# Designing a minibinder for an AIG2-like domain protein

The target is a gamma-glutamylcyclotransferase AIG2-like domain-containing protein from an unclassified Candidatus Hadarchaeia organism; the sequence may cover just one domain. Its site combines short helical stretches with loops rich in aromatic and basic residues.

Target sequence: MKGRVLFAYEEDIKGVGSGWQFYHIFKKPPHKHEGHVILGRDALKLKGDDGLEANIPYGKIKGLYLGFDEIFKRRMSIFRPLRIRYQTDGGKDTVYLFVGFHRAMYLFSLRAWPIPKTKNGIWLDALKRKV

Starting minibinder, 84 residues: SDLEEYFSYVANNESFPKDIRMVAENLVDGFRAAAAIRAQIAETEDEDELAELRETLENAYYHIRDGMKFFAKLYAEWLRRKGQ

The two are predicted to dock like this:
């Protein structure tokens, strides 16, 4: 299972400035990377078009959550992020996903089809079966 | 809607400052988002999907209202600067 994704790490979200929502809340969720998410046999893979890669063995996933939190607050998106917390050699990483989204989309423009939904729920369910 | 048409006018009128035009453009997208979510709700029967769509719609309305307050603040500040 493979999809387009917009995603950002916790530190990228902390860098989002006050007032960002007034200019961007209806355009795209805040993100640092665009790329692909791949549900592999043994690992979840994130591949950014910018060259960033993460290979996340299912056994290293420590939390899955679909919703807003103390970092990615309700003021940052009308869509709930899929949050993944996982163990690395350097500690723990937290990443926020919007599966099915891409930078070229215009969520609510006159040329866009009816509201895109994230595929976050589908991917949450699939990930829960792997971990 | 009359509000969507107003903000579209502002967004496309170069006599307004860029920050005001950008906020207006975002609000136009907000009204369109709310309309699209309402349309999706009308075509959805699954209760779990409906609950999620209704939450998304509530978030959209919240941000439209908050964005309009911010727009009014920017507009008032602009008028004050012009009066000096």
């Amino acid at each position: 299972m493979k999809g387009r994704v917009l995603f950002a790490y916790e530190e990228d979200i902390k860098g989002v400035g006050s007032g960002w929502q007034f200019y961007h809340i209806f355009k795209k969720p805040p993100h640092k990377h665009e790329g692909h998410v791949i549900l592999g046999r043994d690992a979840l893979k994130l591949k950014g078009d910018d060259g960033l890669e993460a290979n996340i063995p299912y056994g290293k996933i420590k939390g899955l959550y679909l919703g807003f939190d103390e970092i990615f607050k309700r003021r940052m998106s009308i869509f709930r992020p899929l949050r993944i917390r996982y163990q690395t050699d350097g500690g723990k990483d937290t990443v926020y996903l919007f599966v099915g989204f891409h930078r070229a989309m215009y969520l609510f423009s006159l040329r866009a089809w009816p509201i895109p939904k994230t595929k976050n729920g589908i991917w949450l369910d699939a990930l829960k079966r792997k971990v | 809607s009359d509000l969507e048409e107003y903000f579209s006018y502002v967004a496309n009128n170069e006599s307004f400052p860029k920050d005001i035009r950008m906020v207006a453009e975002n609000l136009v997208d907000g009204f369109r988002a709310a309309a699209a979510i309402r349309a999706q709700i009308a075509e959805t029967e699954d209760e779990d999907e409906l609950a999620e769509l209704r939450e998304t719609l509530e978030n959209a309305y919240y941000h439209i209202r908050d964005g309009m307050k911010f727009f009014a603040k920017l507009y008032a500040e602009w008028l004050r600067r012009k009066g000096q």

The binder's second and third helices face the site. All structures and binding outcomes here are computer predictions, not measurements. Each variant is built on, and compared with, the best design so far. Residues belong to the binder unless marked as the target's.

## The aromatic patch around target F22

Q: Is N26F good or bad for predicted binding?

A: Bad. N26, on helix 2, hydrogen-bonds to the backbone of target Q21, F22 and F26. Phenylalanine rests against target F22, I25 and F26 but cannot form those bonds, and V23 loses target Y23. Hydrophobic contact seems a poor substitute for the small amide.

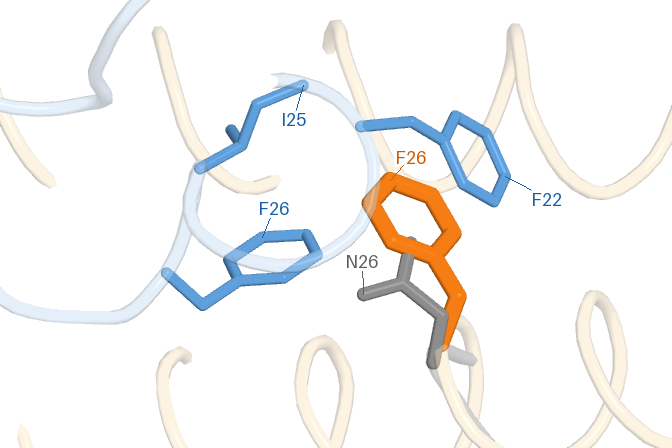
N26F beside target F22, I25 and F26, with the old binder laid onto the new pose, the old side chain gray, the new one orange and the target's residues blue. Here and below, any dashes link polar atoms that lie close in one sampled model; a bond that most other predictions lack is treated as absent in the text.

Q: Does F70I make the binder stickier in the model?

A: No, less sticky. F70, on helix 3, lies against target F22 and Y23, while isoleucine reaches only F22. N26 also loses its bond to the backbone of target F26, so the cost may be partly indirect.

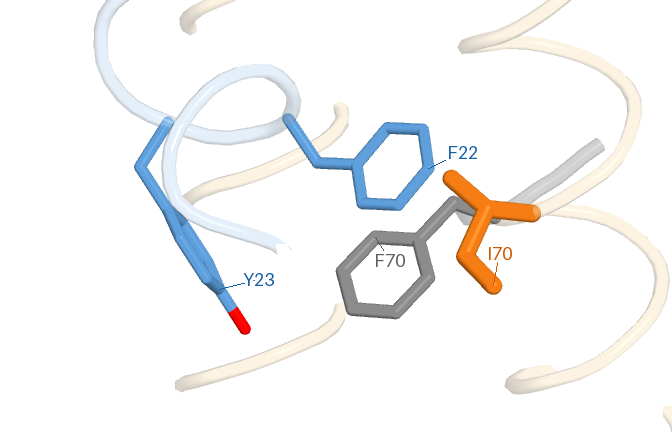
F70I with target F22 and Y23.

Q: Does N26Y/G30K/R32A/F70W improve predicted binding?

A: No, it makes it worse. The pose shifts, bringing Y26 and W70 against target W20. The backbone bonds from position 26 vanish, K30 only grazes the target, and A32 has no lasting contact. The larger side chains may not fit the original pose, though none can be singled out.

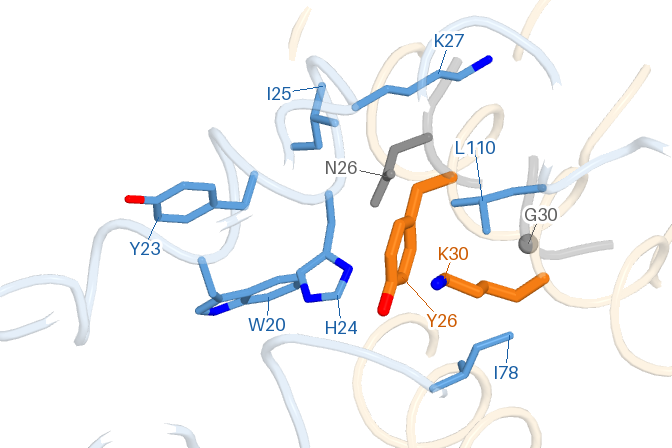
N26Y and G30K with target W20, Y23, H24, I25 and K27.

## The hydrophobic surface around target I78

Q: Is the A33M variant predicted to bind more or less avidly?

A: More avidly. A33, on helix 2, touched target F108. Methionine reaches target I78, F79, P114 and I115, its long, flexible side chain probably filling space that alanine left open. E25 and D29 also gain salt bridges to target R111. A33M is carried forward.

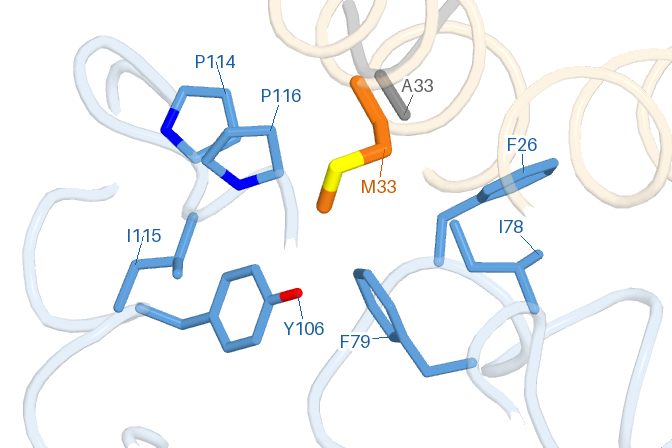
A33M among target F26, I78, F79, P114 and I115.

## Helix 3 and the target's arginines

Q: Is N59D good or bad for modelled binding?

A: Very bad. N59 hydrogen-bonds to target R74 and to the backbone of target I78. Aspartate forms salt bridges with target R74 and R80 but leaves I78, and the bridges to target R111 disappear. Unlike asparagine, aspartate cannot donate a hydrogen bond, which may matter more here than complementary charge.

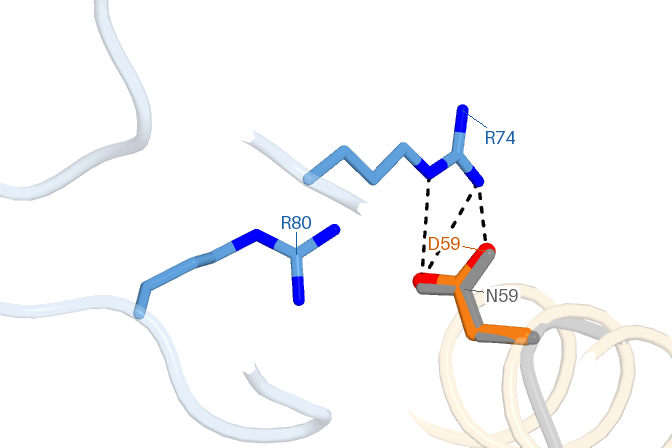
N59D with target R74 and R80, the old binder laid onto the new pose.

Q: Is E25V/E55K/N59K/Y62F expected to make the binder stickier?

A: No, less sticky. V25 gives up salt bridges to target K27 and R111, and K55 loses the one to target R80. K59 forfeits its hydrogen bonds and brings positive charge near that same arginine, while F62 leaves target R74. Together these plausibly make a poorer match for a basic surface.

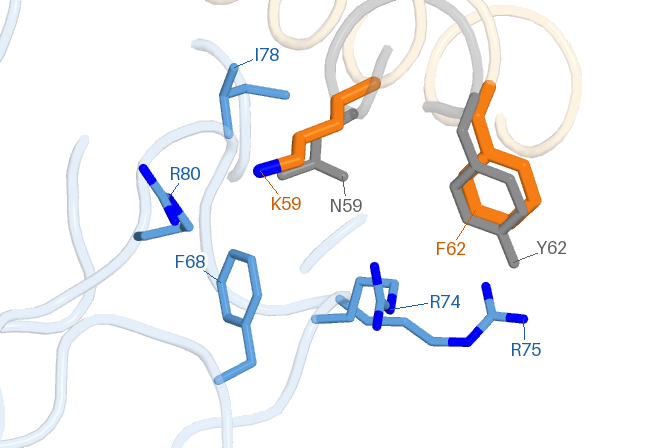
N59K and Y62F with target R74, R75, I78 and R80.

## Where both helices meet the target

Q: Does N26H/A36I/D66S/F70H improve binding in the model?

A: No, it makes it far worse. H26 keeps the backbone bonds to target Q21 and F22 but not to target F26. I36 loses target P114, S66 hardly reaches target F22, and H70 loses target Y23. M33 also slips off target F79 and I115, so the damage is widespread.

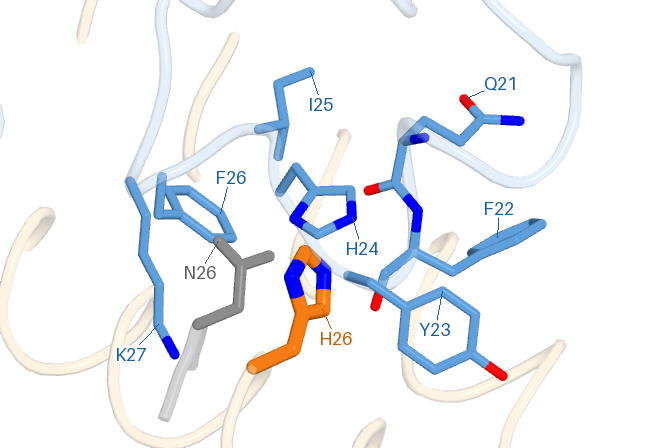
N26H with target Q21, F22, Y23, I25 and F26.

Q: Should G30L/E49K/L53N/F70I bind more or less avidly, by prediction?

A: Far less avidly. Where glycine left room, L30 presses against target F22, F26 and I78, and N26 loses its bond to target Q21, perhaps through crowding. K49 breaks a salt bridge with target K117, from which N53 also withdraws. I70 again misses target Y23.

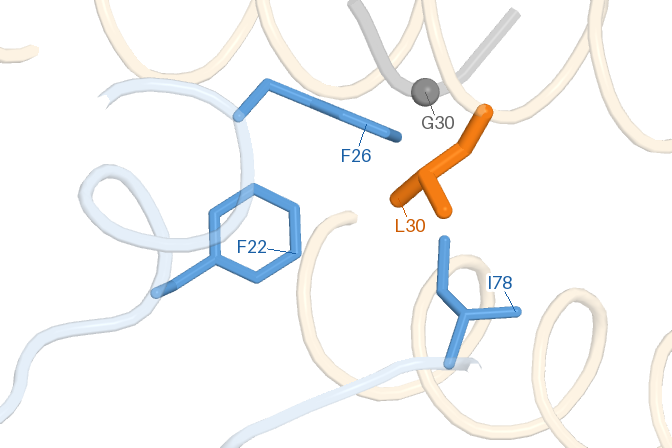
G30L with target F22, F26 and I78.

Q: For predicted binding, is G30A/R32E/E55Y/F70I good or bad?

A: Very bad. A30 adds contact with target F26, and E32 removes a like-charge pairing with target R111. But Y55 cannot keep the salt bridge to target R80, I70 touches only target F22, and N26 loses its bonds to target Q21 and F26. These polar losses may outweigh the gains.

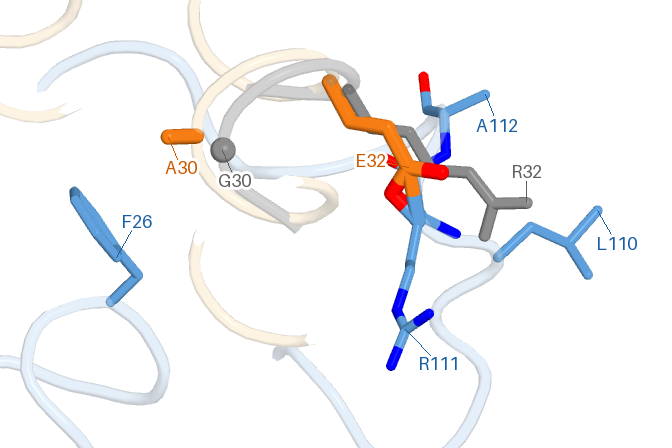
R32E and G30A with target F26, L110, R111 and A112.

Q: Does H63F give a stickier binder in the prediction?

A: No, a less sticky one. H63, on helix 3, sits against target I25, F26 and R75 and hydrogen-bonds to the backbone of target R74. Phenylalanine keeps the packing and adds target I78, but cannot make that bond. Its loss is a likely cause, although helix 2 also loses contact with target P114 and P116.

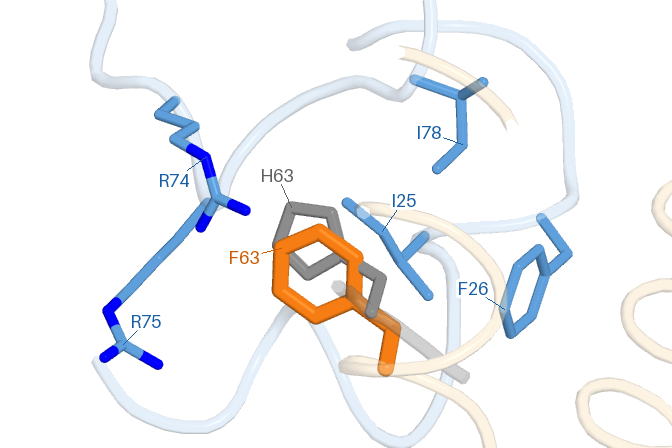
H63F with target I25, F26, R74, R75 and I78.

Q: Does E25R/R32E/L53M/F70I improve computed binding?

A: No, it makes it much worse. E32 gains a salt bridge to target R111, but R25 loses the bridges to target K27 and R111. M53 stays against target K117, as leucine did. I70 loses target Y23, and N26 again drops its bond to target F26. The new charge pair does not appear to compensate.

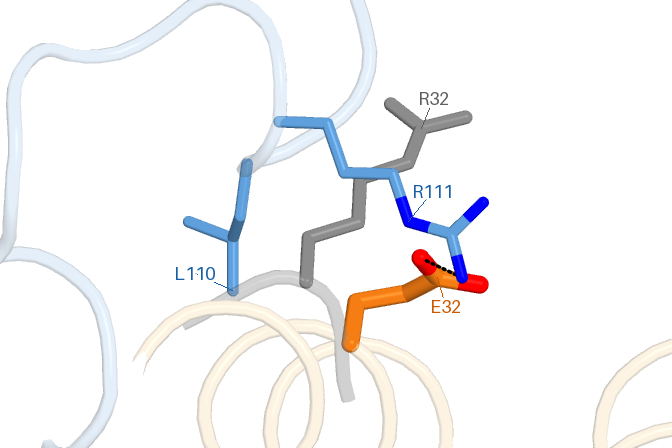
R32E with target L110 and R111.

## Around target R74 and F22

Q: Is the Y62E variant modelled as binding more or less avidly?

A: About equally avidly. Y62 lies against target R74, and glutamate forms a salt bridge with it instead, while M33 loses target I115 and D66 loses target F22. Arginine can partner either a ring or an acid, so this may be an even trade. Y62E is not kept.

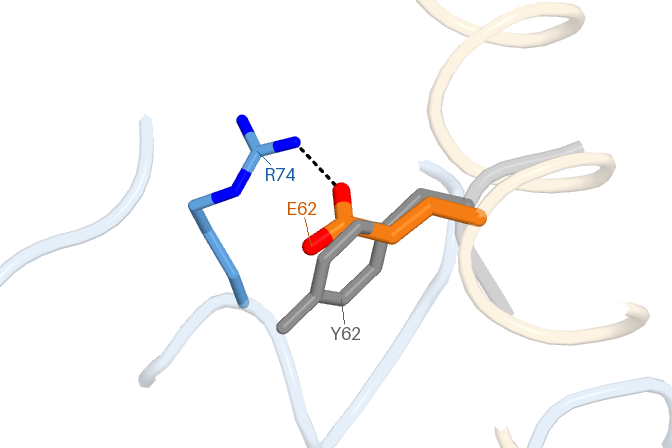
Y62E with target R74.

Q: With M33 in place, is F70I good or bad for predicted binding?

A: Bad. As before, isoleucine keeps target F22 and loses target Y23. E25 also loses its salt bridges, and N26 its contact with target H24. The contacts do not reveal which loss matters most.

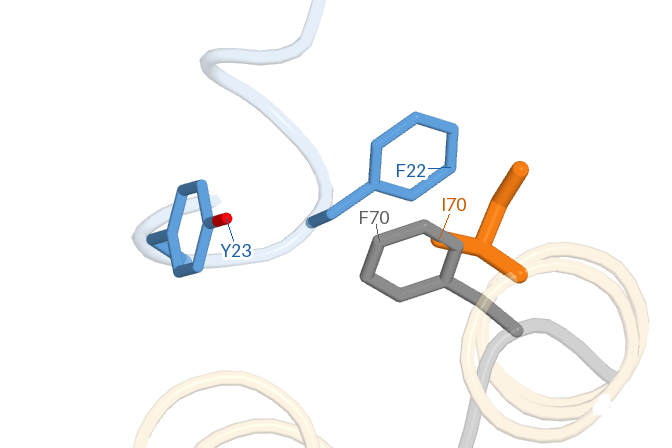
F70I beside target F22 and Y23.

Q: Does N59Y make the modelled binder stickier?

A: No, less sticky. Tyrosine leans on target R74 and I78 without asparagine's hydrogen bonds, and the salt bridges to target R111 go too. Aspartate, lysine and tyrosine all miss the backbone of target I78, suggesting that this spot needs the amide's length and bonding pattern.

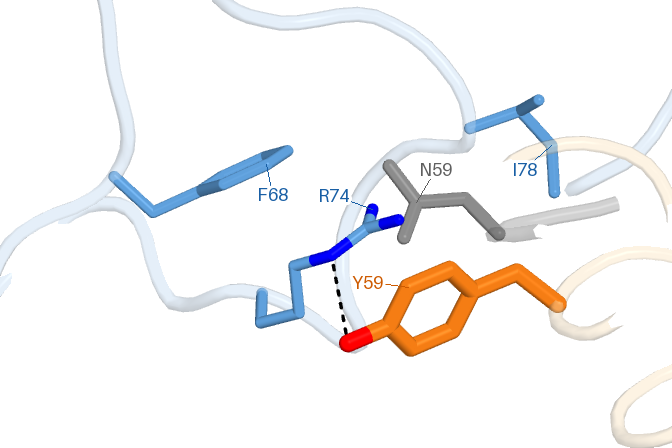
N59Y with target F68, R74 and I78.

Q: Is E25A/N26Q/A60P/D66V predicted to improve binding?

A: No, it makes it far worse. The model cannot place this binder reliably, so its new contacts are unknown. A25 removes the acid that paired with target K27 and R111, Q26 lengthens the backbone-binding amide, and V66 alters a contact with target F22. Proline may distort helix 3 where A60 met target I78. Any of these could contribute.

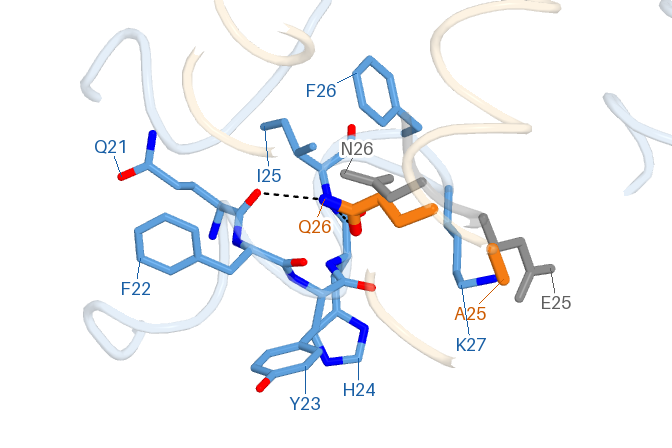
N26Q and E25A with target Q21, F22, Y23, F26 and K27.

## Around target F26 and K27

Q: Is D29S/A39L/F70T/R80K expected to bind more or less avidly?

A: More avidly. S29 trades salt bridges with target K27 and R111 for contact with target F26. T70 touches only target F22, and positions 39 and 80 make no lasting contact before or after. N26 gains a bond to the backbone of target I25, and M33 reaches target W113.

A closer fit along helix 2 may explain the gain, but no single replacement can be credited. Neither the bridges to target R111 nor a ring at position 70 appears essential. All four replacements are carried forward.

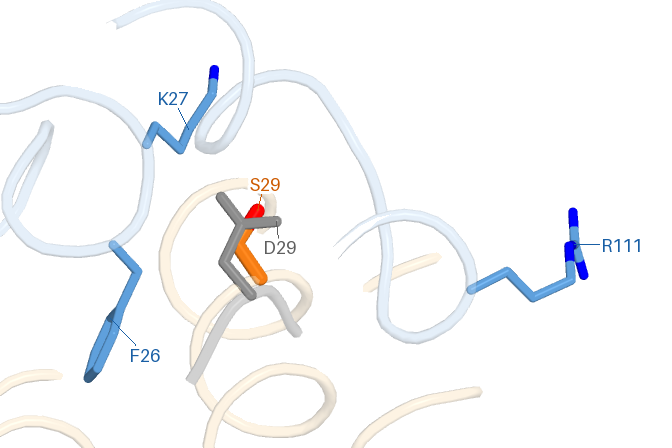
D29S with target F26, K27 and R111.

Q: Is S29D/M33L/L39A/H63N good or bad for predicted binding?

A: Very bad. D29 regains its salt bridge to target K27 as E25 loses its own, and A39 stays clear of the target. L33 picks up target L107 but loses target F79 and W113. N63 keeps the backbone bond to target R74 but loses target Q21 and R75. Thinner packing at 33 and 63 is a plausible, unproven cause.

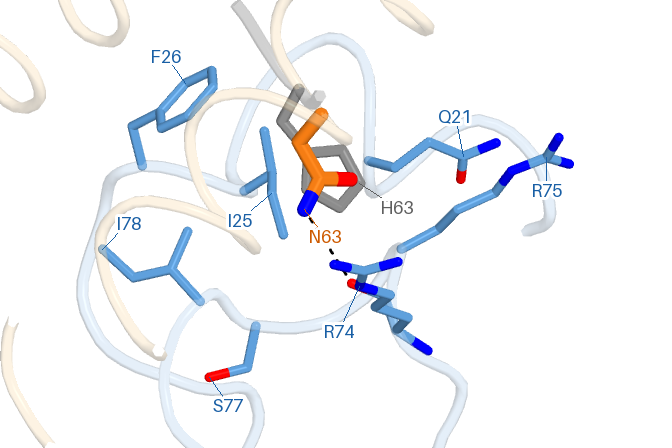
H63N with target Q21, I25, F26, R74 and R75.

## What this target wants

The best design overall is D29S/A33M/A39L/F70T/R80K. It is predicted to bind far better than the start, with a confidently modelled interface.

Final sequence: SDLEEYFSYVANNESFPKDIRMVAENLVSGFRMAAAIRLQIAETEDEDELAELRETLENAYYHIRDGMKTFAKLYAEWLKRKGQ

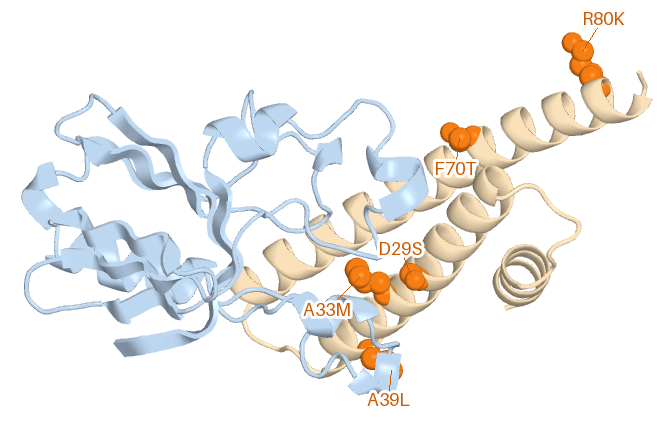
The final complex, with the target pale blue, the binder pale orange and the side chains that differ from the start as orange spheres.

The predictions favor polar side chains that bond to the target's backbone: N26 for target Q21, F22, I25 and F26, N59 for target I78, and H63 for target R74. Histidine's ring also supplies packing. Between the helices, they favor a long, flexible hydrophobic residue at 33, where methionine meets target F26, I78, F79 and W113.

The best design keeps acids facing basic residues: E25 at target K27, E49 at target K117, and E52 and E55 at target R80. Its S29 and T70 rest on target F26 and F22, though their benefit is seen only in combination. Position 62 accepts tyrosine or glutamate.

The predictions argue against swapping the backbone-binding residues for phenylalanine or tyrosine, and against aspartate at 59 or isoleucine at 70. Enlarging G30, reversing the acids' charge and putting proline in helix 3 also look risky, though these are tested only alongside other replacements. An added salt bridge is not enough on its own, especially when it costs a bond to the target's backbone.